# Mutating a nanobody against a Panagrolaimus C6 domain protein

The target was a C6 domain-containing protein from an unclassified Panagrolaimus, possibly just one domain of it.

Target sequence: MYIFLIGVILLEVFQISNGCTCLCATCKDLPMTDPPYSPGTAKSPGRVTESIDSNGCKTYTVTCDAMGTNYVMIGANQKFIPLSQYGAGTKTARLFCEDDETIEGVDWSGNSVNVTSVYCSYAVPSGK

Starting nanobody, numbered sequentially rather than by an antibody scheme: EVQLVESGGGLVQAGGSLRLSCVASGITISGRPMAWYRQPPGNERDWVATIIRSYTLYADSVKGRFTVSRDNAKNTLYLQMNSLEPEDTATYYCWDYKSQIWGQGTLVTVSS

Modelled complex:
Amino acid sequence: MYIFLIGVILLEVFQISNGCTCLCATCKDLPMTDPPYSPGTAKSPGRVTESIDSNGCKTYTVTCDAMGTNYVMIGANQKFIPLSQYGAGTKTARLFCEDDETIEGVDWSGNSVNVTSVYCSYAVPSGK
Amino acid sequence: EVQLVESGGGLVQAGGSLRLSCVASGITISGRPMAWYRQPPGNERDWVATIIRSYTLYADSVKGRFTVSRDNAKNTLYLQMNSLEPEDTATYYCWDYKSQIWGQGTLVTVSS
């Protein structure tokens, strides 16, 4: 009984995929941080979810929740690097684990960005 | 040597459609991060759209009207432009993120 359980555990550990030619599946979790300080803005709710694309490469979906009619933005690297439209409503961005183990995105000006963290921010209403 | 050659530009009336092509040589475009930019007369180049793997991104000004796609067998990137407006008048450029090479551009003129 005891040896049988140990064998099952070892079998599960050794089920490592042989199809991982892809450092693009090895990128670490993408952290969420507070936004950089900016007058009239504050942190808003959001999350990062991971998935594997059809080529076995890791992708990340960043979601920043709507804040009523207030403008919301996804940003990168604790800098003013927008990964989404600045506007009302839920915002999403997709990021890509690459073969060099970096997480790549495209900012809202079309520039390639090595993304190390993301944040959600919203415009705080002035006096309602 | 990487080369990108755009074609398909021309004169079109507002509300019309065009499809631009960017034929690549020296690289295989499949899955590769690539983009379309445009330069309106007398202005800076503006980002239009990006394709990475199977995912696409669009600038706000073109979202819902433009579609980027590729034909891997022809090694060609496309930009389908619908509901064209005079503000879409520009030279359109293909861009490869990895080689950082531009195409030569193709002029689109949208008349009202």

Every structure and every effect on binding described here was computed, not measured.

1. The first design was G31R+I52L+Y97F. Gly31 in CDR1 had no stable contact, Ile52 in CDR2 lay against target Phe96, and Tyr97 in CDR3 touched target Ser112 and hydrogen-bonded to the Gly110 backbone. In silico, affinity fell far below that of the starting nanobody. The variant could not be placed reliably, so no contacts explained the drop.

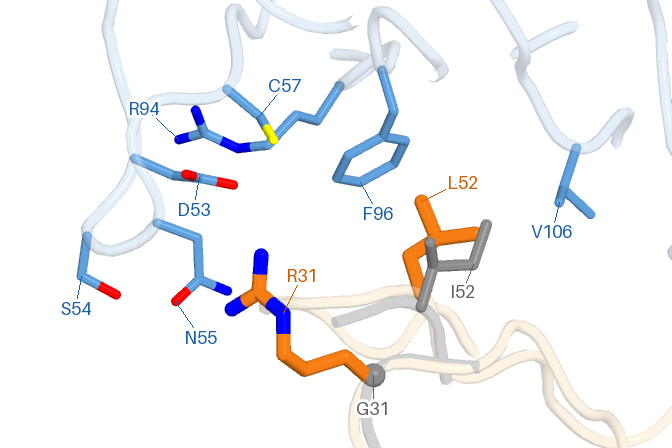
I52L and G31R overlaid on the earlier pose near target Asp53, Asn55 and Phe96, with old side chains gray, new ones orange and target residues blue. Throughout, dashed lines are the polar contacts of just the one model drawn; only those that persist from model to model count as bonds in the text.

2. G31R+Y97F changed the same Gly31 and Tyr97 while leaving Ile52 alone. Predicted affinity sank well below the start. Arg31 formed a salt bridge with target Asp99 and Phe97 rested on Asn111 and Ser112, but the pose moved, and binder Tyr37 and position 97 both lost their bonds to the Gly110 backbone. Phenylalanine lacks tyrosine's hydroxyl, which may have mattered here.

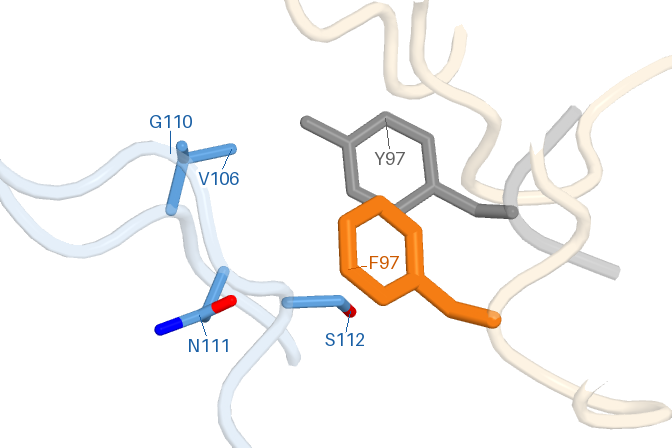
Y97F beside target Gly110, Asn111 and Ser112.

3. I52W+R53D+L57P altered CDR2, where Ile52 touched target Phe96 and Leu57 touched Val106. Arg53 formed salt bridges with target Asp53 and Glu98, lay against Cys57 and Phe96, and hydrogen-bonded to the Cys97 backbone. Modelled engagement waned sharply relative to the start, and no dependable pose emerged. Putting a negative charge between acidic residues was a plausible cause, though the bulky tryptophan or rigid proline could also have hurt.

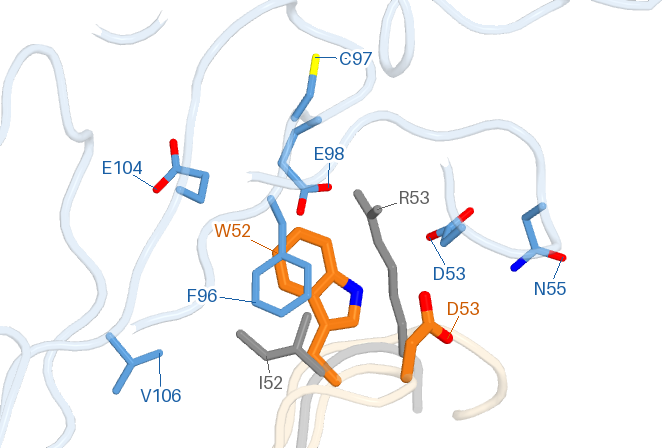
R53D and I52W overlaid on the earlier pose near target Asp53, Phe96 and Glu98.

4. S54D+Y97F paired a mutation at CDR2's Ser54, which had no lasting contact, with removal of the hydroxyl from Tyr97, the partner of target Gly110. With both applied, binding was predicted to go far down from the start. The model found no convincing placement. Y97F was common to three large drops, but had never been tested alone.

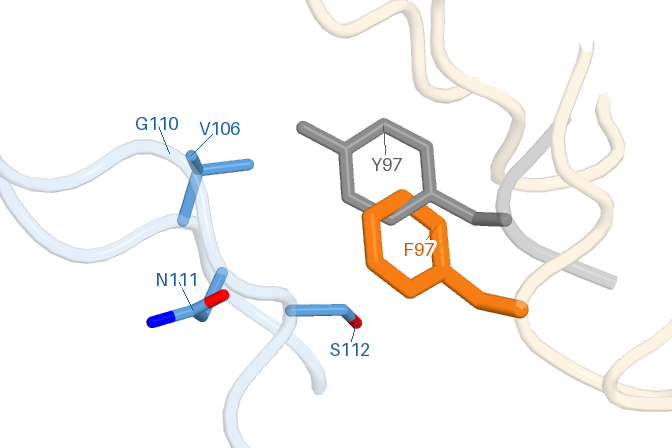
Y97F near target Val106, Gly110 and Ser112.

5. G31R+S54D replaced two binder residues that made no regular contact with the target. The prediction was a better binder than the start, and this became the best design so far. Arg31 formed a salt bridge with target Asp53 and both touched and hydrogen-bonded to Asn55, while Asp54 found no steady partner. A long, positive side chain reaching an acidic patch was the likeliest explanation, although the two mutations were not separated.

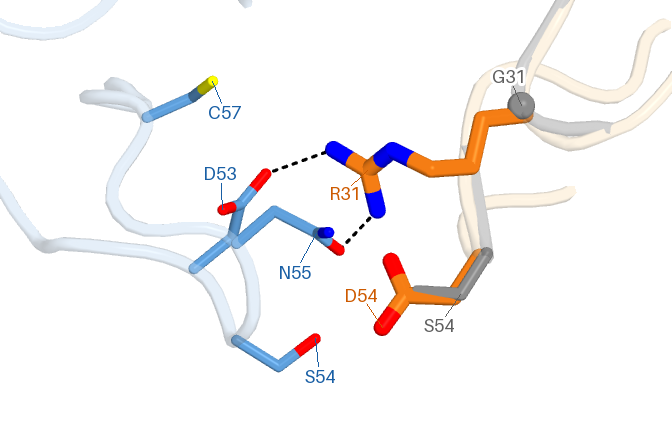
G31R and S54D near target Asp53, Ser54, Asn55 and Cys57.

6. R53W+L57V, built on design 5, replaced the arginine that bridged target Asp53 and Glu98 and the leucine that now touched both Val106 and Trp108. Computed affinity declined steeply against the best design so far, with no trustworthy pose. Tryptophan cannot form salt bridges, and the shorter valine may have covered less of the hydrophobic surface.

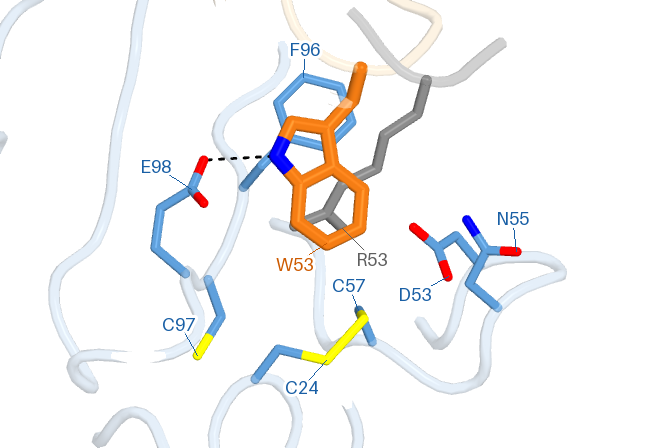
R53W among target Asp53, Cys57, Phe96 and Glu98.

7. I52S+L57F changed the binder's Ile52, on target Phe96, and Leu57, on Val106 and Trp108. Predicted affinity dropped far below design 5, and the placement was uncertain. Small, polar serine probably offered Phe96 little cover, while a rigid ring at 57 may have fitted poorly.

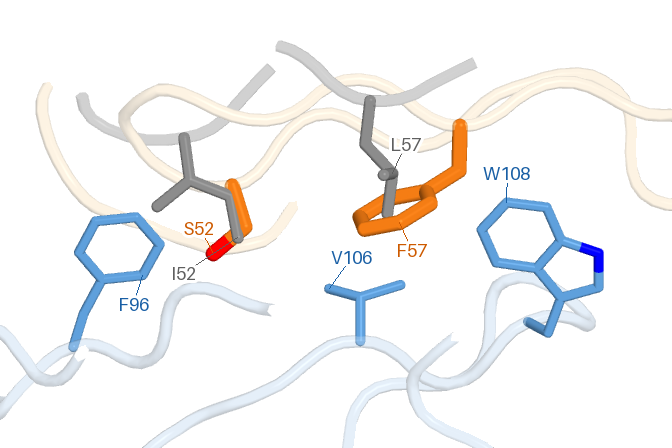
L57F and I52S near target Phe96, Val106 and Trp108.

8. T50L+R53Q+Y58N changed Arg53, with its salt bridges, and two CDR2 residues with light contacts: Thr50 grazed target Val106 and Tyr58 grazed Trp108. Predicted engagement was much weaker than for design 5, and no pose was credible. Glutamine can hydrogen-bond but carries no charge, so the missing salt bridges were again a suspect.

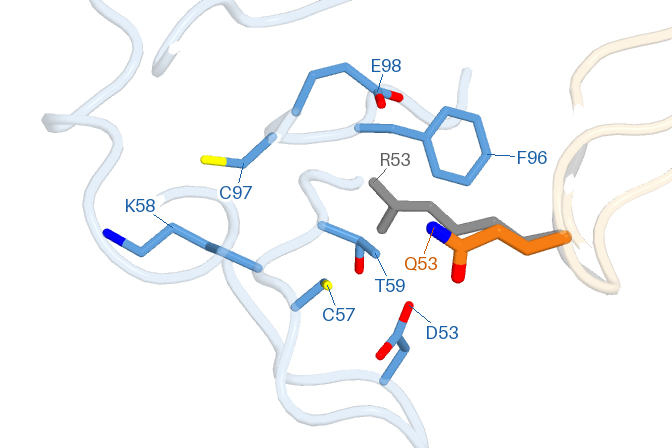
R53Q overlaid on the earlier pose near target Asp53, Cys97 and Glu98.

9. I52L+Y97T changed Ile52, against target Phe96, and Tyr97, at Gly110 and Ser112. Binding was expected to go down relative to design 5. Leu52 spread across target Phe96, Glu104, Gly105 and Val106, and Thr97 touched Asn111 and Ser112 without the Gly110 bond. Binder Arg31 left Asp53 and Asn55 for Asp99. Leucine's wider reach perhaps could not offset losing the ring at 97.

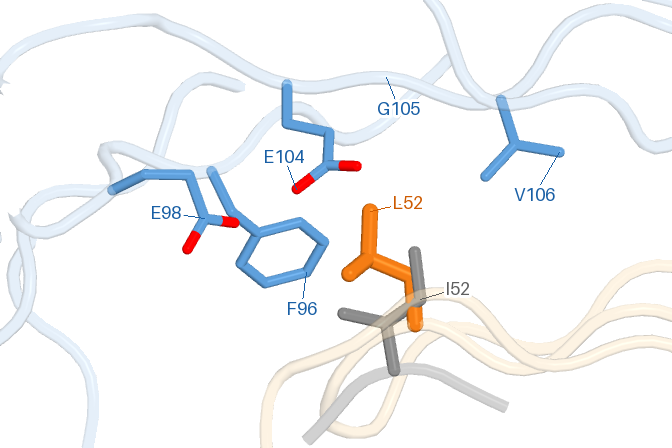
I52L against target Phe96, Glu104, Gly105 and Val106.

10. R31G+I52Q+R53G removed both arginines that paired with target Asp53 and put a polar residue in place of Ile52, on Phe96. This was likely a far poorer binder than design 5, and the model could not settle on a pose. Glycine has no side chain, so nothing at 31 or 53 could complement the target's acids.

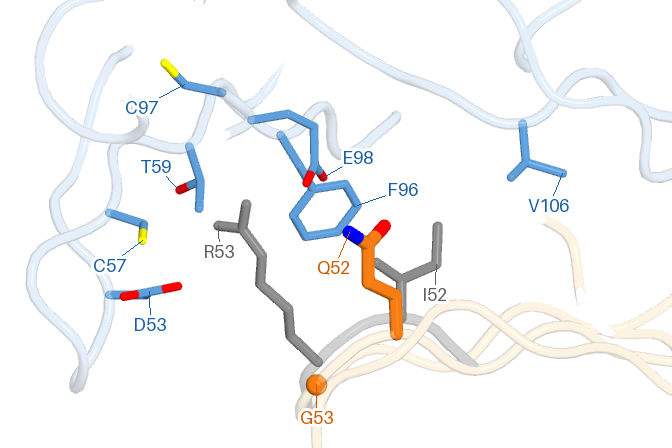
R53G and I52Q overlaid on the earlier pose near target Asp53, Phe96 and Glu98.

11. R31K+Y58I+Y97N altered Arg31 (at target Asp53 and Asn55), Tyr58 (brushing Trp108) and Tyr97 (at Gly110 and Ser112). In silico, affinity declined greatly from design 5. Lys31 only skimmed target Glu98, Ile58 made no stable contact, and Asn97 hydrogen-bonded to Ser112. In the shifted pose, binder Lys98 gained a salt bridge to Glu104, but Arg53 lost its bridge to Asp53 and Tyr37 its bond to Gly110. Keeping a positive charge at 31 was apparently not enough in this combination.

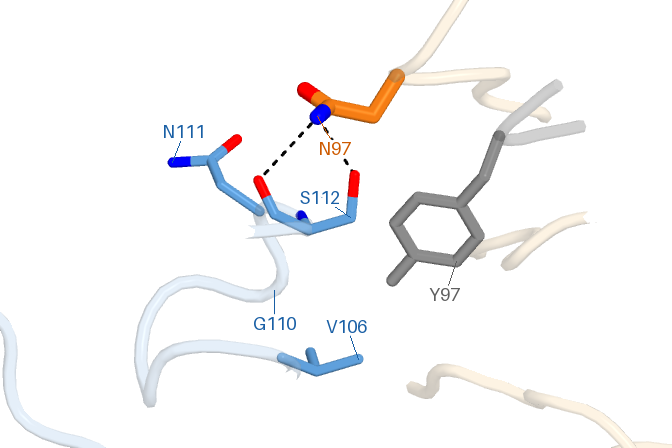
Y97N beside target Gly110, Asn111 and Ser112.

12. I52S+L57I+Y97Q replaced Ile52 on target Phe96, Leu57 on Val106 and Trp108, and Tyr97 at Gly110 and Ser112. Affinity probably sank far below design 5. The pose shifted, with Ser52 only grazing Phe96 and Val106, Ile57 losing Trp108, and Arg31 moving to Asp99. Gln97 bonded to the target's Ser112 backbone, which seemingly did not make up for thinner hydrophobic contact.

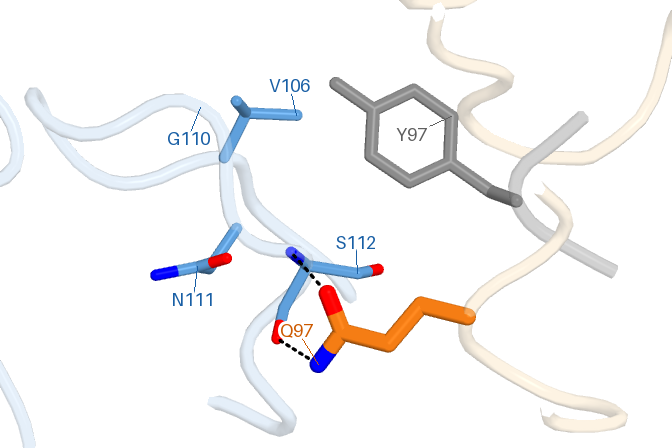
Y97Q beside target Gly110, Asn111 and Ser112.

13. L57F+K98E changed Leu57, on target Val106 and Trp108, and CDR3's Lys98, which lightly touched the target's Glu98. Computed engagement fell off heavily against design 5, leaving no reliable pose. The new glutamate may have been repelled by the acidic surface, though phenylalanine at 57 had also featured in design 7's drop.

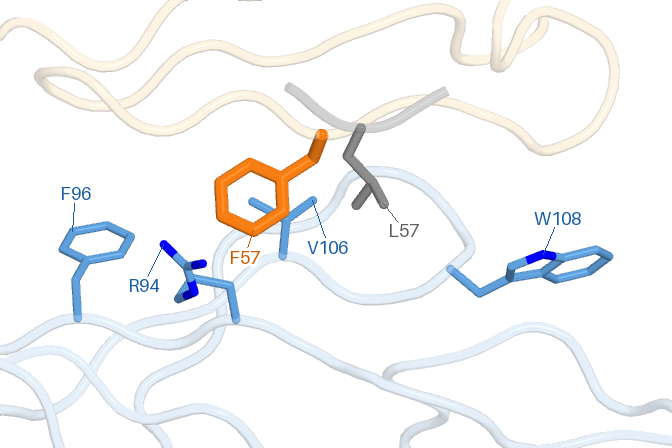
L57F near target Phe96, Val106 and Trp108.

14. I52M+R53S swapped Ile52, on target Phe96, for flexible methionine, and Arg53, between target Asp53 and Glu98, for serine. Binding was predicted to go down a long way from design 5, and the complex was poorly defined. Short, neutral serine probably could not replace arginine's reach and charge, while methionine's own effect remained unknown.

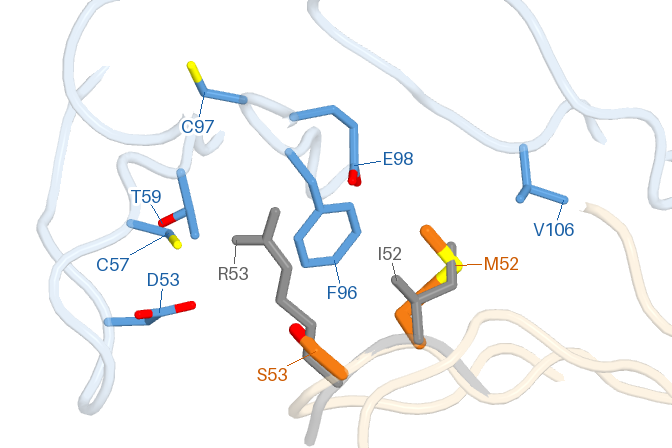
R53S and I52M overlaid on the earlier pose near target Asp53, Phe96 and Glu98.

15. I52Y+L57I+Y97F revisited Ile52 on target Phe96, Leu57 on Val106 and Trp108, and Tyr97 with its Gly110 bond. The forecast was a much poorer binder than design 5. Tyr52 covered target Phe96 and Glu104 through Val106 and hydrogen-bonded to Glu98, while Phe97 touched Gly110 through Ser112. However, Ile57 lost Val106, and hydrogen bonds to Gly110 and Asn55 disappeared. These mixed changes did not clearly explain so large a fall.

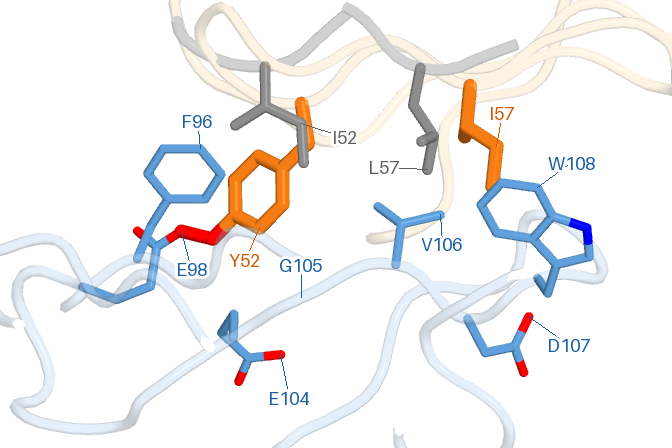
I52Y and L57I near target Phe96, Glu98, Val106 and Trp108.

16. P33A+I52L+Y97F changed CDR1's Pro33, which had no steady contact, along with Ile52 on target Phe96 and Tyr97 at Gly110 and Ser112. In silico, affinity improved over design 5, making this the best design so far. The pose shifted: Leu52 covered target Phe96 and Glu104 through Val106, Phe97 lay on Asn111 and Ser112, and Ala33 grazed Glu104 and Ser112. Binder Thr50 settled on Val106 and bonded to the Gly110 backbone, and Arg31 moved to Asp99. Removing proline may have let the binder reseat, but no design isolated that mutation. I52L and Y97F had both been in design 1, so their value seemed to depend on context.

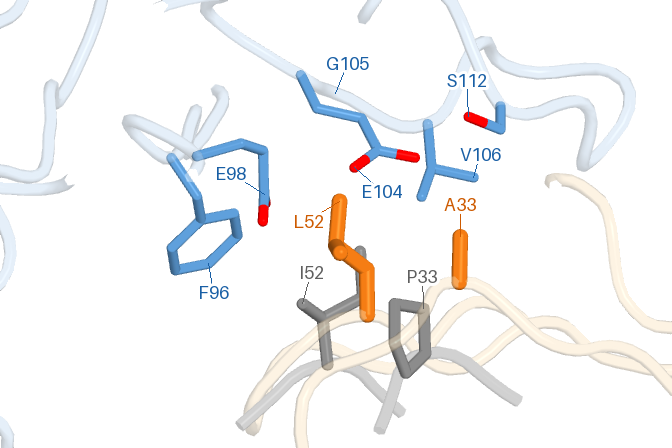
I52L and P33A near target Phe96, Glu104, Val106 and Ser112.

17. L52Q+R53G+F97Y, built on design 16, changed Leu52 on target Phe96 and Glu104 through Val106, the salt-bridging Arg53, and Phe97 on Asn111 and Ser112. Predicted affinity sank far below design 16. In a shifted pose, Gln52 kept only Phe96, and Gly53 merely brushed it, with no salt bridges. Tyr97 added contacts with target Val106 and Gly110, but the losses in CDR2 probably outweighed them.

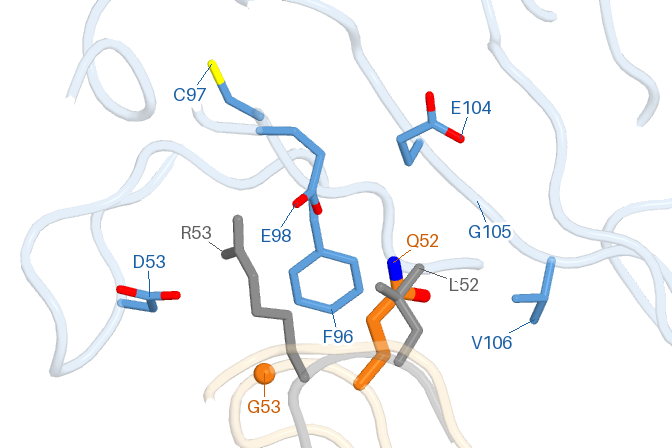
L52Q and R53G near target Asp53, Phe96, Glu98 and Val106.

The best overall was design 16, carrying G31R+P33A+I52L+S54D+Y97F. It had a confidently modelled interface and was predicted to bind far better than the start.

Final sequence: EVQLVESGGGLVQAGGSLRLSCVASGITISRRAMAWYRQPPGNERDWVATILRDYTLYADSVKGRFTVSRDNAKNTLYLQMNSLEPEDTATYYCWDFKSQIWGQGTLVTVSS

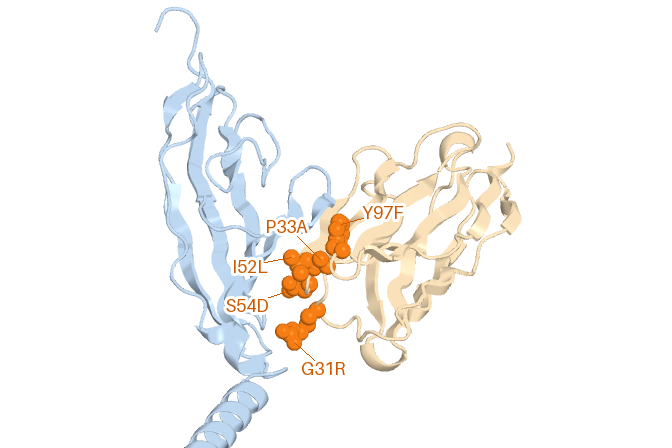
The final complex, with the target pale blue, the binder pale orange and the mutated side chains as orange spheres.

The predictions favored positive charge facing this target's acidic residues. Binder Arg53 bridged target Asp53 and Glu98, and every design that replaced it fared far worse, though always alongside other mutations. Arg31 reached target Asp53 or Asp99, depending on the pose. Binder Asp54 supplied the opposite charge, pairing with target Arg94 in the final model.

They also favored hydrophobic cover over target Phe96, Val106 and Trp108, provided by leucines at 52 and 57 with Tyr55 alongside. Along target Ser109 to Ser112, the final design used Trp47, a hydrogen bond from Thr50 to the Gly110 backbone, and an aromatic ring at 97. Phenylalanine there came out ahead only together with Ala33, Leu52 and the earlier mutations.

The changes to avoid, judging by these combined mutations, were replacing Arg53 or Leu57, putting polar or bulky residues at 52, putting non-aromatic polar residues at 97, and possibly adding an acid at 98.